A binder for this site on 3-deoxy-manno-octulosonate cytidylyltransferase, from a Planctomycetota bacterium, had to cover exposed strands and loops where nonpolar side chains lay among charged ones. Burying the former is generally favorable, whereas stripping water from a charge or a backbone amide is costly unless a partner replaces it.

Target sequence: MLAVSLSVALLNTVPPTTPIVCIPARLHSSRLPRKLLLAESGQALLVHTCQAAAQAFGAQAVLVAVDASELGDVVTEAGFTAVMTSPDHQSGTDRIAEAVRDRPGAIIVNVQGDEPEIDPRHIRRLAQLLDEHPWAGMATLATPGDARDQDDANAVKVVLGHDDRALWFSRAGVVFDREQGCLMQQCFRHIGVYAYRREVLLGYRELPASDLETLERLEQLRAVQAGIGIACAVVADAPAGIDCRADYEAFLRRRGMA

Starting 79-residue minibinder: SNALLDELIDLTQRIKREGGITSIQMNKILLAFIALQKAGPEERGKKARELEAIVRKTFKDQPENFEEVMAIVRAQAAQ

A model of the two together, with the target as the first chain:
Amino acid sequence: MLAVSLSVALLNTVPPTTPIVCIPARLHSSRLPRKLLLAESGQALLVHTCQAAAQAFGAQAVLVAVDASELGDVVTEAGFTAVMTSPDHQSGTDRIAEAVRDRPGAIIVNVQGDEPEIDPRHIRRLAQLLDEHPWAGMATLATPGDARDQDDANAVKVVLGHDDRALWFSRAGVVFDREQGCLMQQCFRHIGVYAYRREVLLGYRELPASDLETLERLEQLRAVQAGIGIACAVVADAPAGIDCRADYEAFLRRRGMA
Amino acid sequence: SNALLDELIDLTQRIKREGGITSIQMNKILLAFIALQKAGPEERGKKARELEAIVRKTFKDQPENFEEVMAIVRAQAAQ
Repeated sequence: MLAVSLSVALLNTVPPTTPIVCIPARLHSSRLPRKLLLAESGQALLVHTCQAAAQAFGAQAVLVAVDASELGDVVTEAGFTAVMTSPDHQSGTDRIAEAVRDRPGAIIVNVQGDEPEIDPRHIRRLAQLLDEHPWAGMATLATPGDARDQDDANAVKVVLGHDDRALWFSRAGVVFDREQGCLMQQCFRHIGVYAYRREVLLGYRELPASDLETLERLEQLRAVQAGIGIACAVVADAPAGIDCRADYEAFLRRRGMA
Repeated sequence: SNALLDELIDLTQRIKREGGITSIQMNKILLAFIALQKAGPEERGKKARELEAIVRKTFKDQPENFEEVMAIVRAQAAQ
């Protein structure tokens, strides 16, 4: 009995549960109406994102959290799992929290629906950061930046410490160099993609209100102000997502589809 | 498009995982590499020497890691 039980346990040695790659998808988009359904490539933009995300942990790891049946239909027709979520969510974070509430998975990676060129290595790196850093409740990415990023309030700067710890995020330029009498010319620019431990994601809406989040318009500052550790890795770059018509047309050209 | 930086990140992440450098040392090398990539012709030599000095100090007791990192640095400086 014990020998059989031990043998079964060894045969059933399975790595930790595969992360969920969750893609929040809202039908309404103001800058580019119905952006995720644009299909001039032959497939919906959202499906391109699903396909890119699937390269990280396989298609079965991809979960699309939709707010409209039309989005769900294109996702399921392409062979991916969709789940209906409340149309009233005010953030992608709250949407993916609903989507994963009743599903097993210790790590959730949030991939925006308008990122058809997301690098699967980045998705894998986010999950790896949480495996490497037990102190971290969240993981994110940054890329090296320069003086233009320091001066750009639309670029988020991140200050990195020991053990991949993110120390601070701000739209302001960061790290004054007293010897030079000015800001450092180089900086780290935050890439707004995240992994969460399940318990942090599911509790995110219930975290104390954060005036830093409100002032900066940076959702991760709710975690920072609550004392939740965020691990951050540096990557060479991140492809821009699709925000406007010009972005979409550039995407089509890169695919040879324009 | 930024193939040399991507290669440097992969290499330094491996070295960090093996215990050869800290996150702070890695990040310092990466920032100095970007400074070299973005340097104009008059500053390029200075930025390359500054980066080499950082790499030499970081890997003073790690000759294989020094040479692997410097191969990427030299490739960038040659551009």

All structures and effects on binding came from a model's predictions, and none was measured. Each variant was compared with the parent sequence, the best design up to that point. Below, residues numbered under 80 belong to the binder, which faced the site with its first two helices, and those above 100 belong to the target.

## Leu31Arg

Leu31, in the second helix, lay against the target's Pro144, Gln186 and Phe188. With arginine there, the modelled interface deteriorated. Arg31 touched only Asp146, and a new Arg17–Asp164 salt bridge apparently did not repay the lost packing.

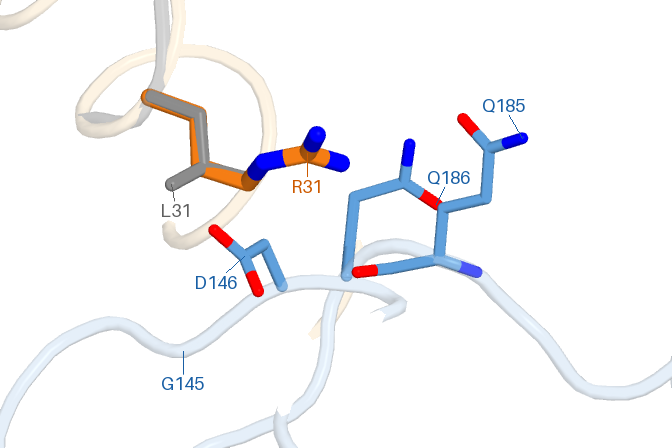
Leu31Arg near target Gly145, Asp146, Gln185 and Gln186, with the old binder laid onto the new pose and, as in all close-ups, the old side chain gray, the new one orange and target residues blue. These views use one predicted model apiece and draw its polar contacts as dashes; some don't hold up in repeat predictions, and the text doesn't count them.

## Asp6Leu

In the first helix, Asp6 formed a salt bridge with the target's Arg121. Predicted affinity was far lower with leucine. Leu6 only grazed Arg121 and Ala236, probably leaving the arginine without a countercharge while burying little in return.

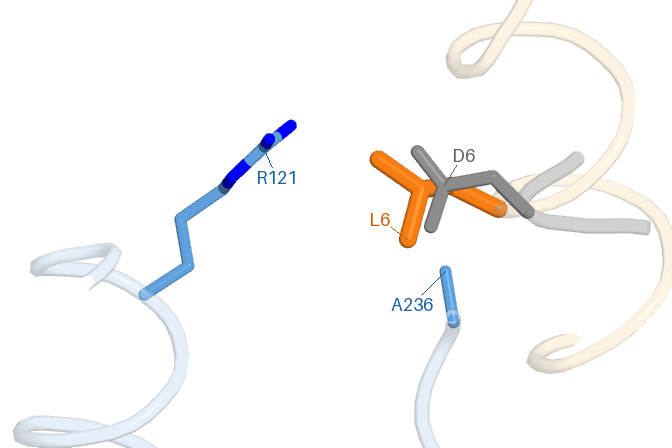
Asp6Leu beside target Arg121 and Ala236.

## Leu30Ile

Leu30 rested on Val234, in a target strand. Exchanging it for its isomer lowered predicted affinity. Ile30 still touched Val234, so the contacts did not explain the loss, although β-branched residues generally suit helices less well.

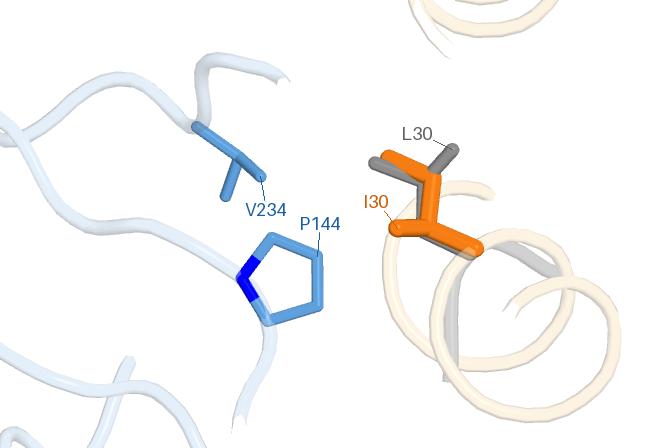
Leu30Ile with target Pro144 and Val234.

## Ser23Phe

Ser23, in the second helix, hydrogen-bonded to the target's Asp164, including its backbone. The modelled interface deteriorated sharply on substitution with phenylalanine. The ring reached Leu160, Met184 and Phe188, but this nonpolar contact seemed a poor substitute for a small hydrogen-bonding group.

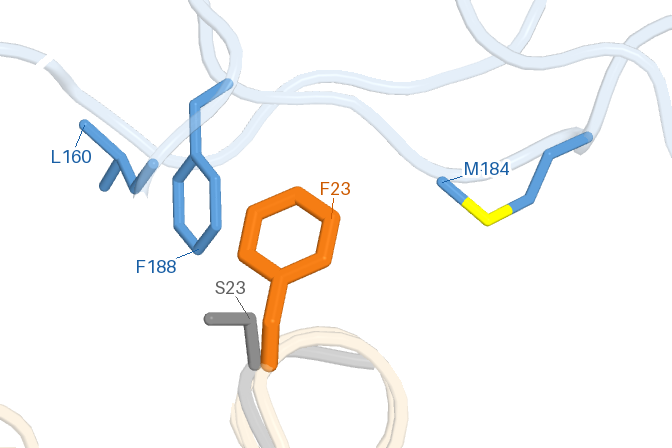
Ser23Phe among target Leu160, Met184 and Phe188, with the old binder laid onto the new pose.

## Ile9Trp

From the first helix, Ile9 covered the target's Val234, Val235 and Ala236. Tryptophan gave much lower predicted affinity. The binder could no longer be placed with confidence, perhaps because the indole was too bulky to sit against this strand.

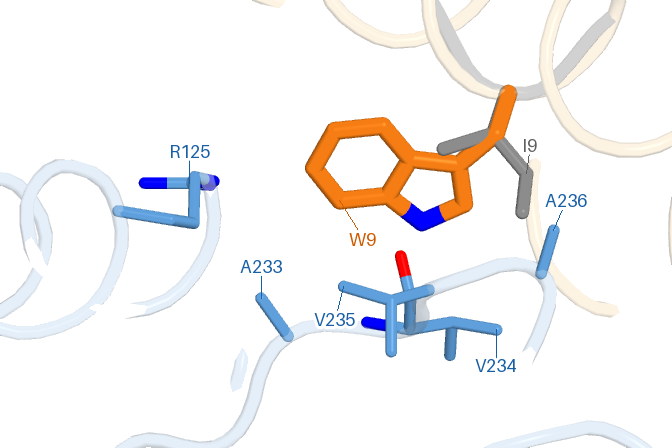
Ile9Trp laid onto the parent's pose, with target Arg125 and Ala233 through Ala236.

## Leu5Lys

Leu5, early in the first helix, touched the target's Pro144 and Ala236. Introducing lysine caused the modelled interface to deteriorate. Lys5 stayed against Ala236 and hydrogen-bonded to its backbone, but left Pro144. The charge may have been unwelcome in these nonpolar surroundings.

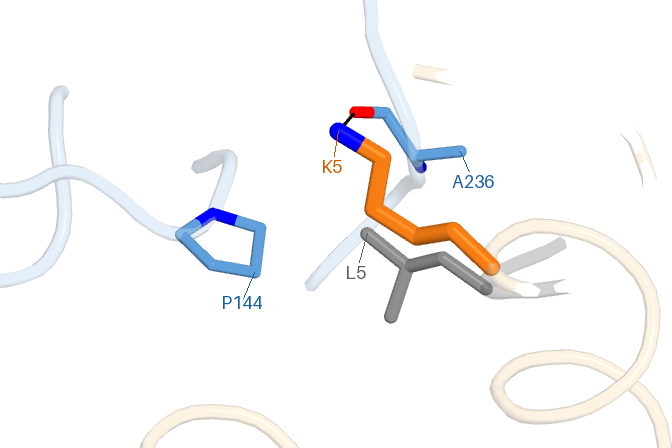
Leu5Lys near target Pro144 and Ala236.

## Leu5Phe

The same leucine, which spanned Pro144 and Ala236, was next replaced by phenylalanine. Predicted affinity was essentially unchanged, and the parent sequence was kept. Phe5 touched only Ala236, while Ser23 gained contact with Phe188. Since both substitutions gave up Pro144, lysine's charge was the likelier cause of its penalty.

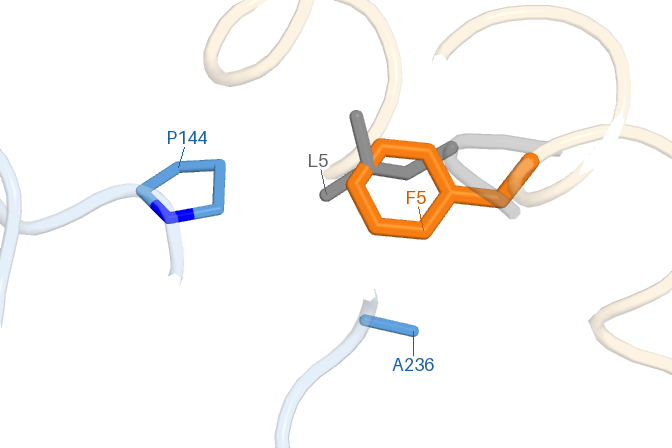
Leu5Phe near target Pro144 and Ala236.

## Gln13Val

Gln13, in the first helix, hydrogen-bonded to the backbone of the target's Val234. With valine, predicted affinity was lower. Val13 made no consistent contact, presumably lacking both the reach and the polar tip of glutamine.

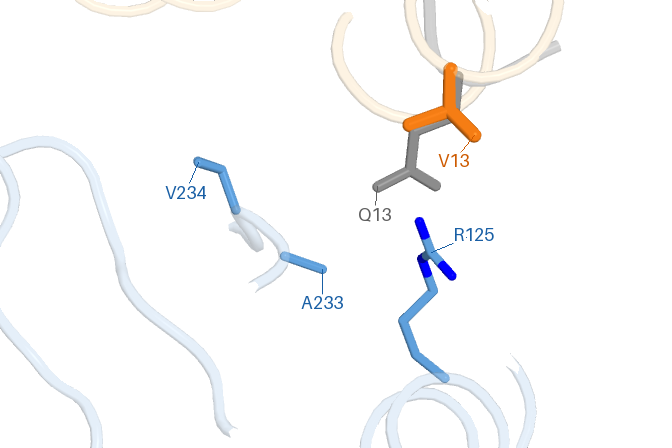
Gln13Val with target Arg125, Ala233 and Val234.

## Leu31Ile

Isoleucine was substituted for Leu31, the neighbor of Pro144, Gln186 and Phe188. The modelled interface improved, and this variant became the parent sequence. Ile31 kept Pro144 and Gln186 but traded Phe188 for Gly145, while Gln13 gained a hydrogen bond to Asp164. The altered branching may have fitted the Pro144–Gly145 strand more closely.

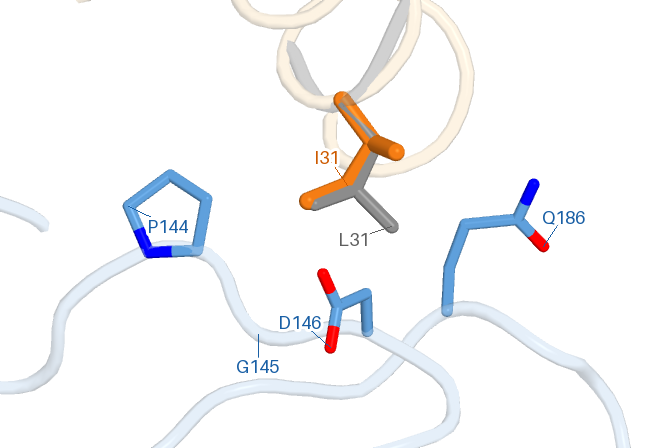
Leu31Ile with target Pro144, Gly145, Asp146 and Gln186, the old binder laid onto the new pose.

## Ile9Gln

Glutamine replaced Ile9 on the target's Val234–Ala236 stretch. A large fall in predicted affinity followed. Gln9 hydrogen-bonded to the Val234 backbone, but the binder shifted, breaking the Gln13–Asp164, Thr22–His162 and Ser23–Leu160 contacts. Isoleucine's nonpolar packing had probably held the helix in place.

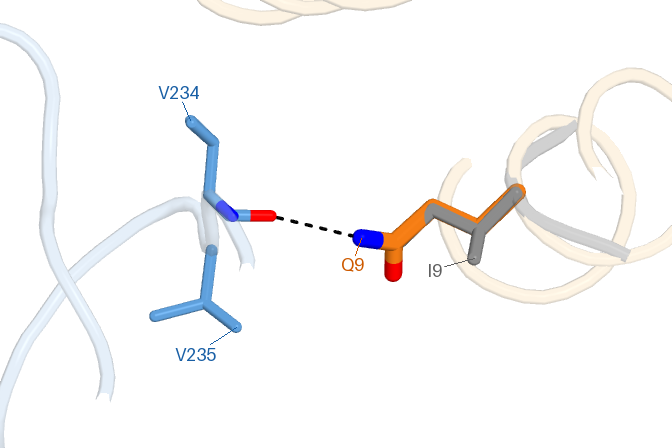
Ile9Gln beside target Val234 and Val235, with the old binder laid onto the new pose.

## Ile9Met

Methionine offered a flexible, nonpolar alternative to Ile9 over Val234, Val235 and Ala236. The modelled interface deteriorated markedly. Met9 touched only Val235, and the binder again moved, losing the same contacts elsewhere. Together, the substitutions here suggested that isoleucine's compact, branched shape mattered as well as its hydrophobicity.

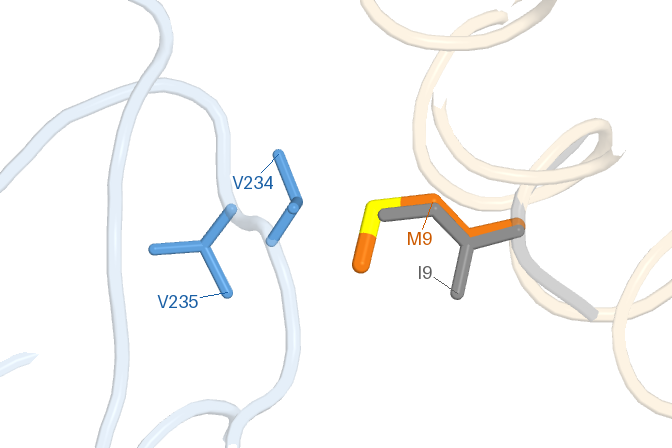
Ile9Met beside target Val234 and Val235, with the old binder laid onto the new pose.

## Gln13Leu with Ile31

In this parent sequence, Gln13 hydrogen-bonded to the target's Asp164. Leucine lowered predicted affinity. Leu13 merely brushed Asp164 and, although longer than valine, likewise had no hydrogen-bonding group to offer.

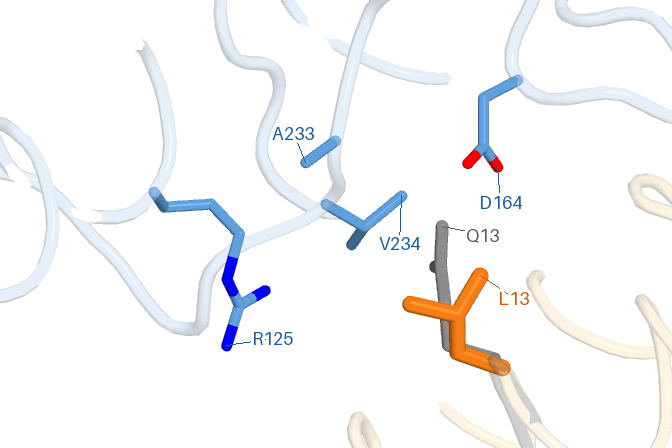
Gln13Leu among target Arg125, Asp164, Ala233 and Val234.

## Ser23Asp

Ser23 now lay against the target's Leu160 and hydrogen-bonded to its backbone. Predicted affinity was far lower with aspartate, and no reliable binding pose emerged. A carboxylate cannot donate a hydrogen bond as a hydroxyl does, and would probably be costly to bury near Leu160 and Phe188.

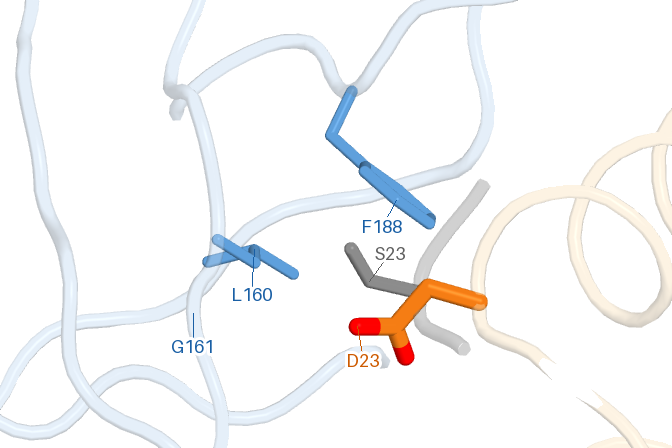
Ser23Asp near target Leu160, Gly161 and Phe188.

## Asn27Tyr

Asn27, in the second helix, touched the target's Phe188 and hydrogen-bonded to the Cys187 backbone. With tyrosine the modelled interface deteriorated greatly. Tyr27 bonded to the backbones of Gly145 and Cys187 and lay along Gln186 through Phe188, yet the Ile31–Gly145 and Lys28–Gln186 contacts vanished. The ring may have crowded its neighbors despite its own additional contacts.

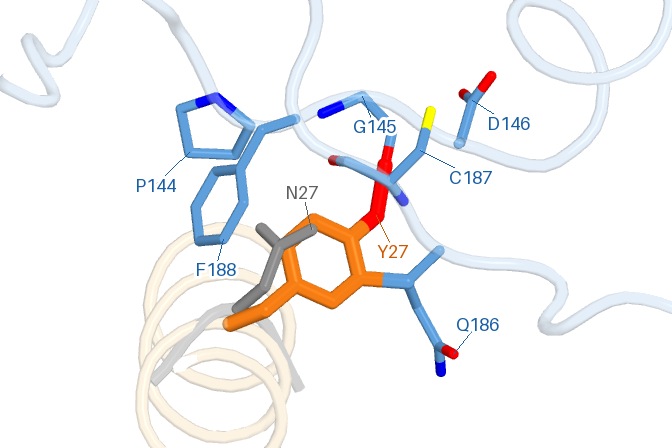
Asn27Tyr with target Pro144 through Asp146 and Gln186 through Phe188.

## Asn27Leu

Leucine was then tried in place of Asn27, the partner of Phe188 and the Cys187 backbone. Predicted affinity was higher, and the mutation was carried forward. Leu27 gave up the hydrogen bond but nestled among Pro144, Gln186, Cys187 and Phe188, apparently filling this hollow without tyrosine's bulk. Lys28 again lost Gln186, so that loss alone was unlikely to explain the tyrosine result.

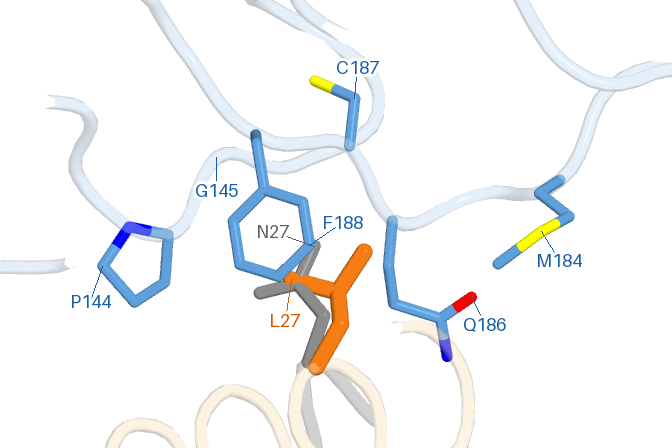
Asn27Leu with target Pro144, Gly145, Met184 and Gln186 through Phe188.

## Gln13Leu with Leu27

In the new parent sequence, Gln13 had switched from Asp164 back to the Val234 backbone. On its replacement by leucine, the modelled interface deteriorated. Leu13 again made only glancing contact with Asp164, suggesting that a hydrogen bond here was useful with either partner.

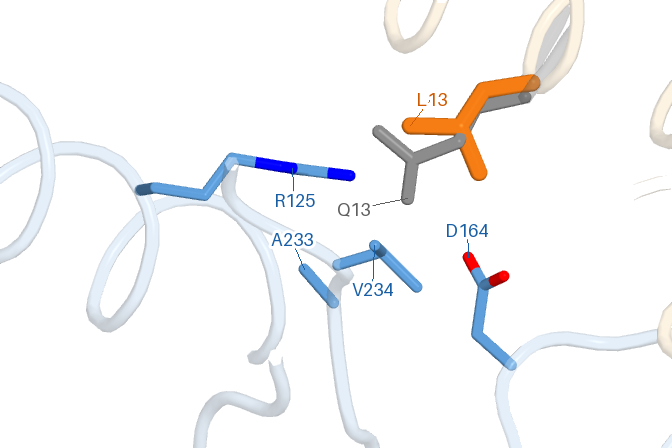
Gln13Leu in the Leu27 background, among target Arg125, Asp164, Ala233 and Val234.

## Ile31Arg

Ile31 sat against the target's Pro144, Gly145 and Gln186. Arginine raised predicted affinity, and this variant became the parent sequence. Arg31 preserved those contacts while adding a hydrogen bond to the Pro144 backbone and a salt bridge with Asp146, and Gln13 returned to Asp164.

The earlier Leu31Arg variant, in which arginine reached only Asp146, differed from this one solely in having Asn27. Leu27, one helical turn away, probably supplied the packing that let arginine lie along the strand.

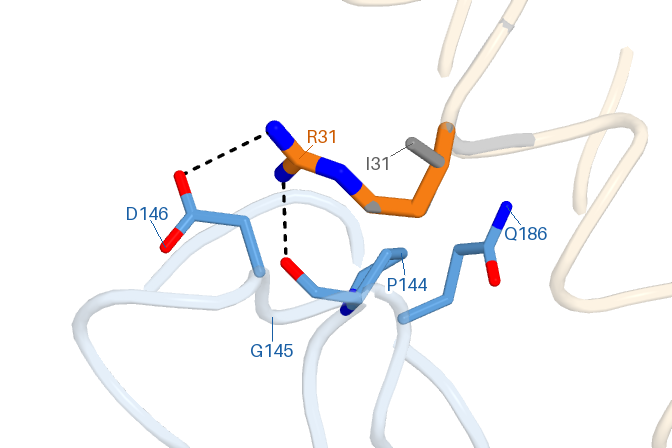
Ile31Arg with target Pro144, Gly145, Asp146 and Gln186.

## Thr22Tyr

Thr22, in the loop preceding the second helix, rested against the target's His162. Predicted affinity dropped steeply with tyrosine. The model found no dependable pose, so the cause was uncertain, though the ring may have been too large for this meeting of loops.

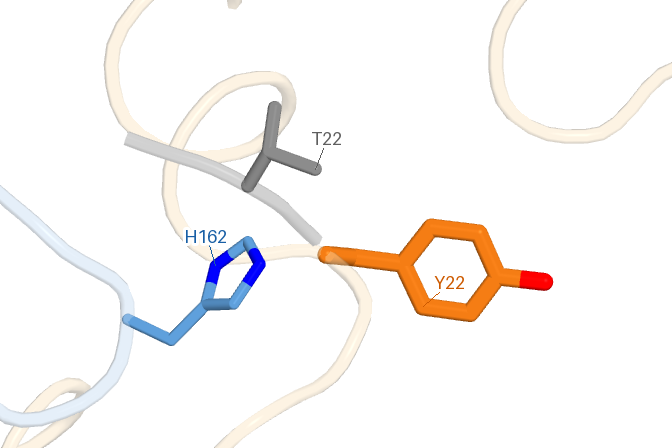
Thr22Tyr laid onto the parent's pose, beside target His162.

## What the predictions favored

The best design carried Asn27Leu + Leu31Arg, the latter reached by way of isoleucine. Its interface was modelled with confidence, and its predicted affinity was far higher than that of the starting design.

Final sequence: SNALLDELIDLTQRIKREGGITSIQMLKILRAFIALQKAGPEERGKKARELEAIVRKTFKDQPENFEEVMAIVRAQAAQ

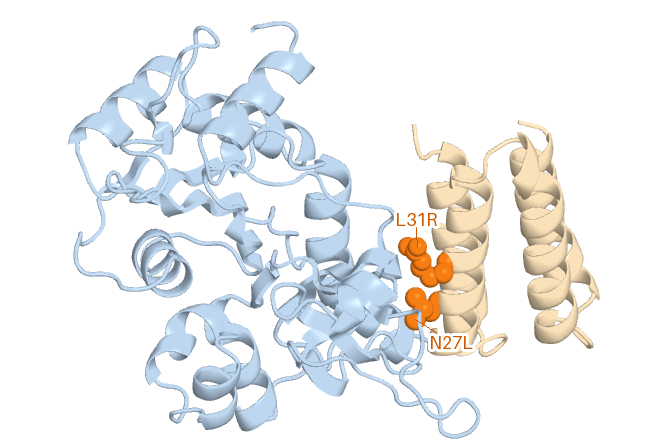
The final complex, with the target pale blue, the binder pale orange and the side chains that differ from the start as orange spheres.

The predictions favored an interface carried by aliphatic side chains of well-matched shape: isoleucine at binder position 9 over the target's Val234–Ala236, and leucine at 27 between Pro144 and Phe188. Leucine was preferred to isoleucine at 30, while position 5 accepted either leucine or phenylalanine.

Around these, the modelled interface benefited from polar groups with specific partners: Asp6 opposite Arg121, Gln13 within reach of Asp164 or the Val234 backbone, and a small, neutral Ser23 against the Leu160 backbone. Arg31, pairing with Asp146, was favored only alongside Leu27; with Asn27, isoleucine served best.

The predictions argued against the large aromatic residues tried at 9, 22, 23 and 27, flexible or polar replacements for Ile9, a positive charge at 5 or a negative one at 23, and nonpolar substitutes for Asp6 or Gln13.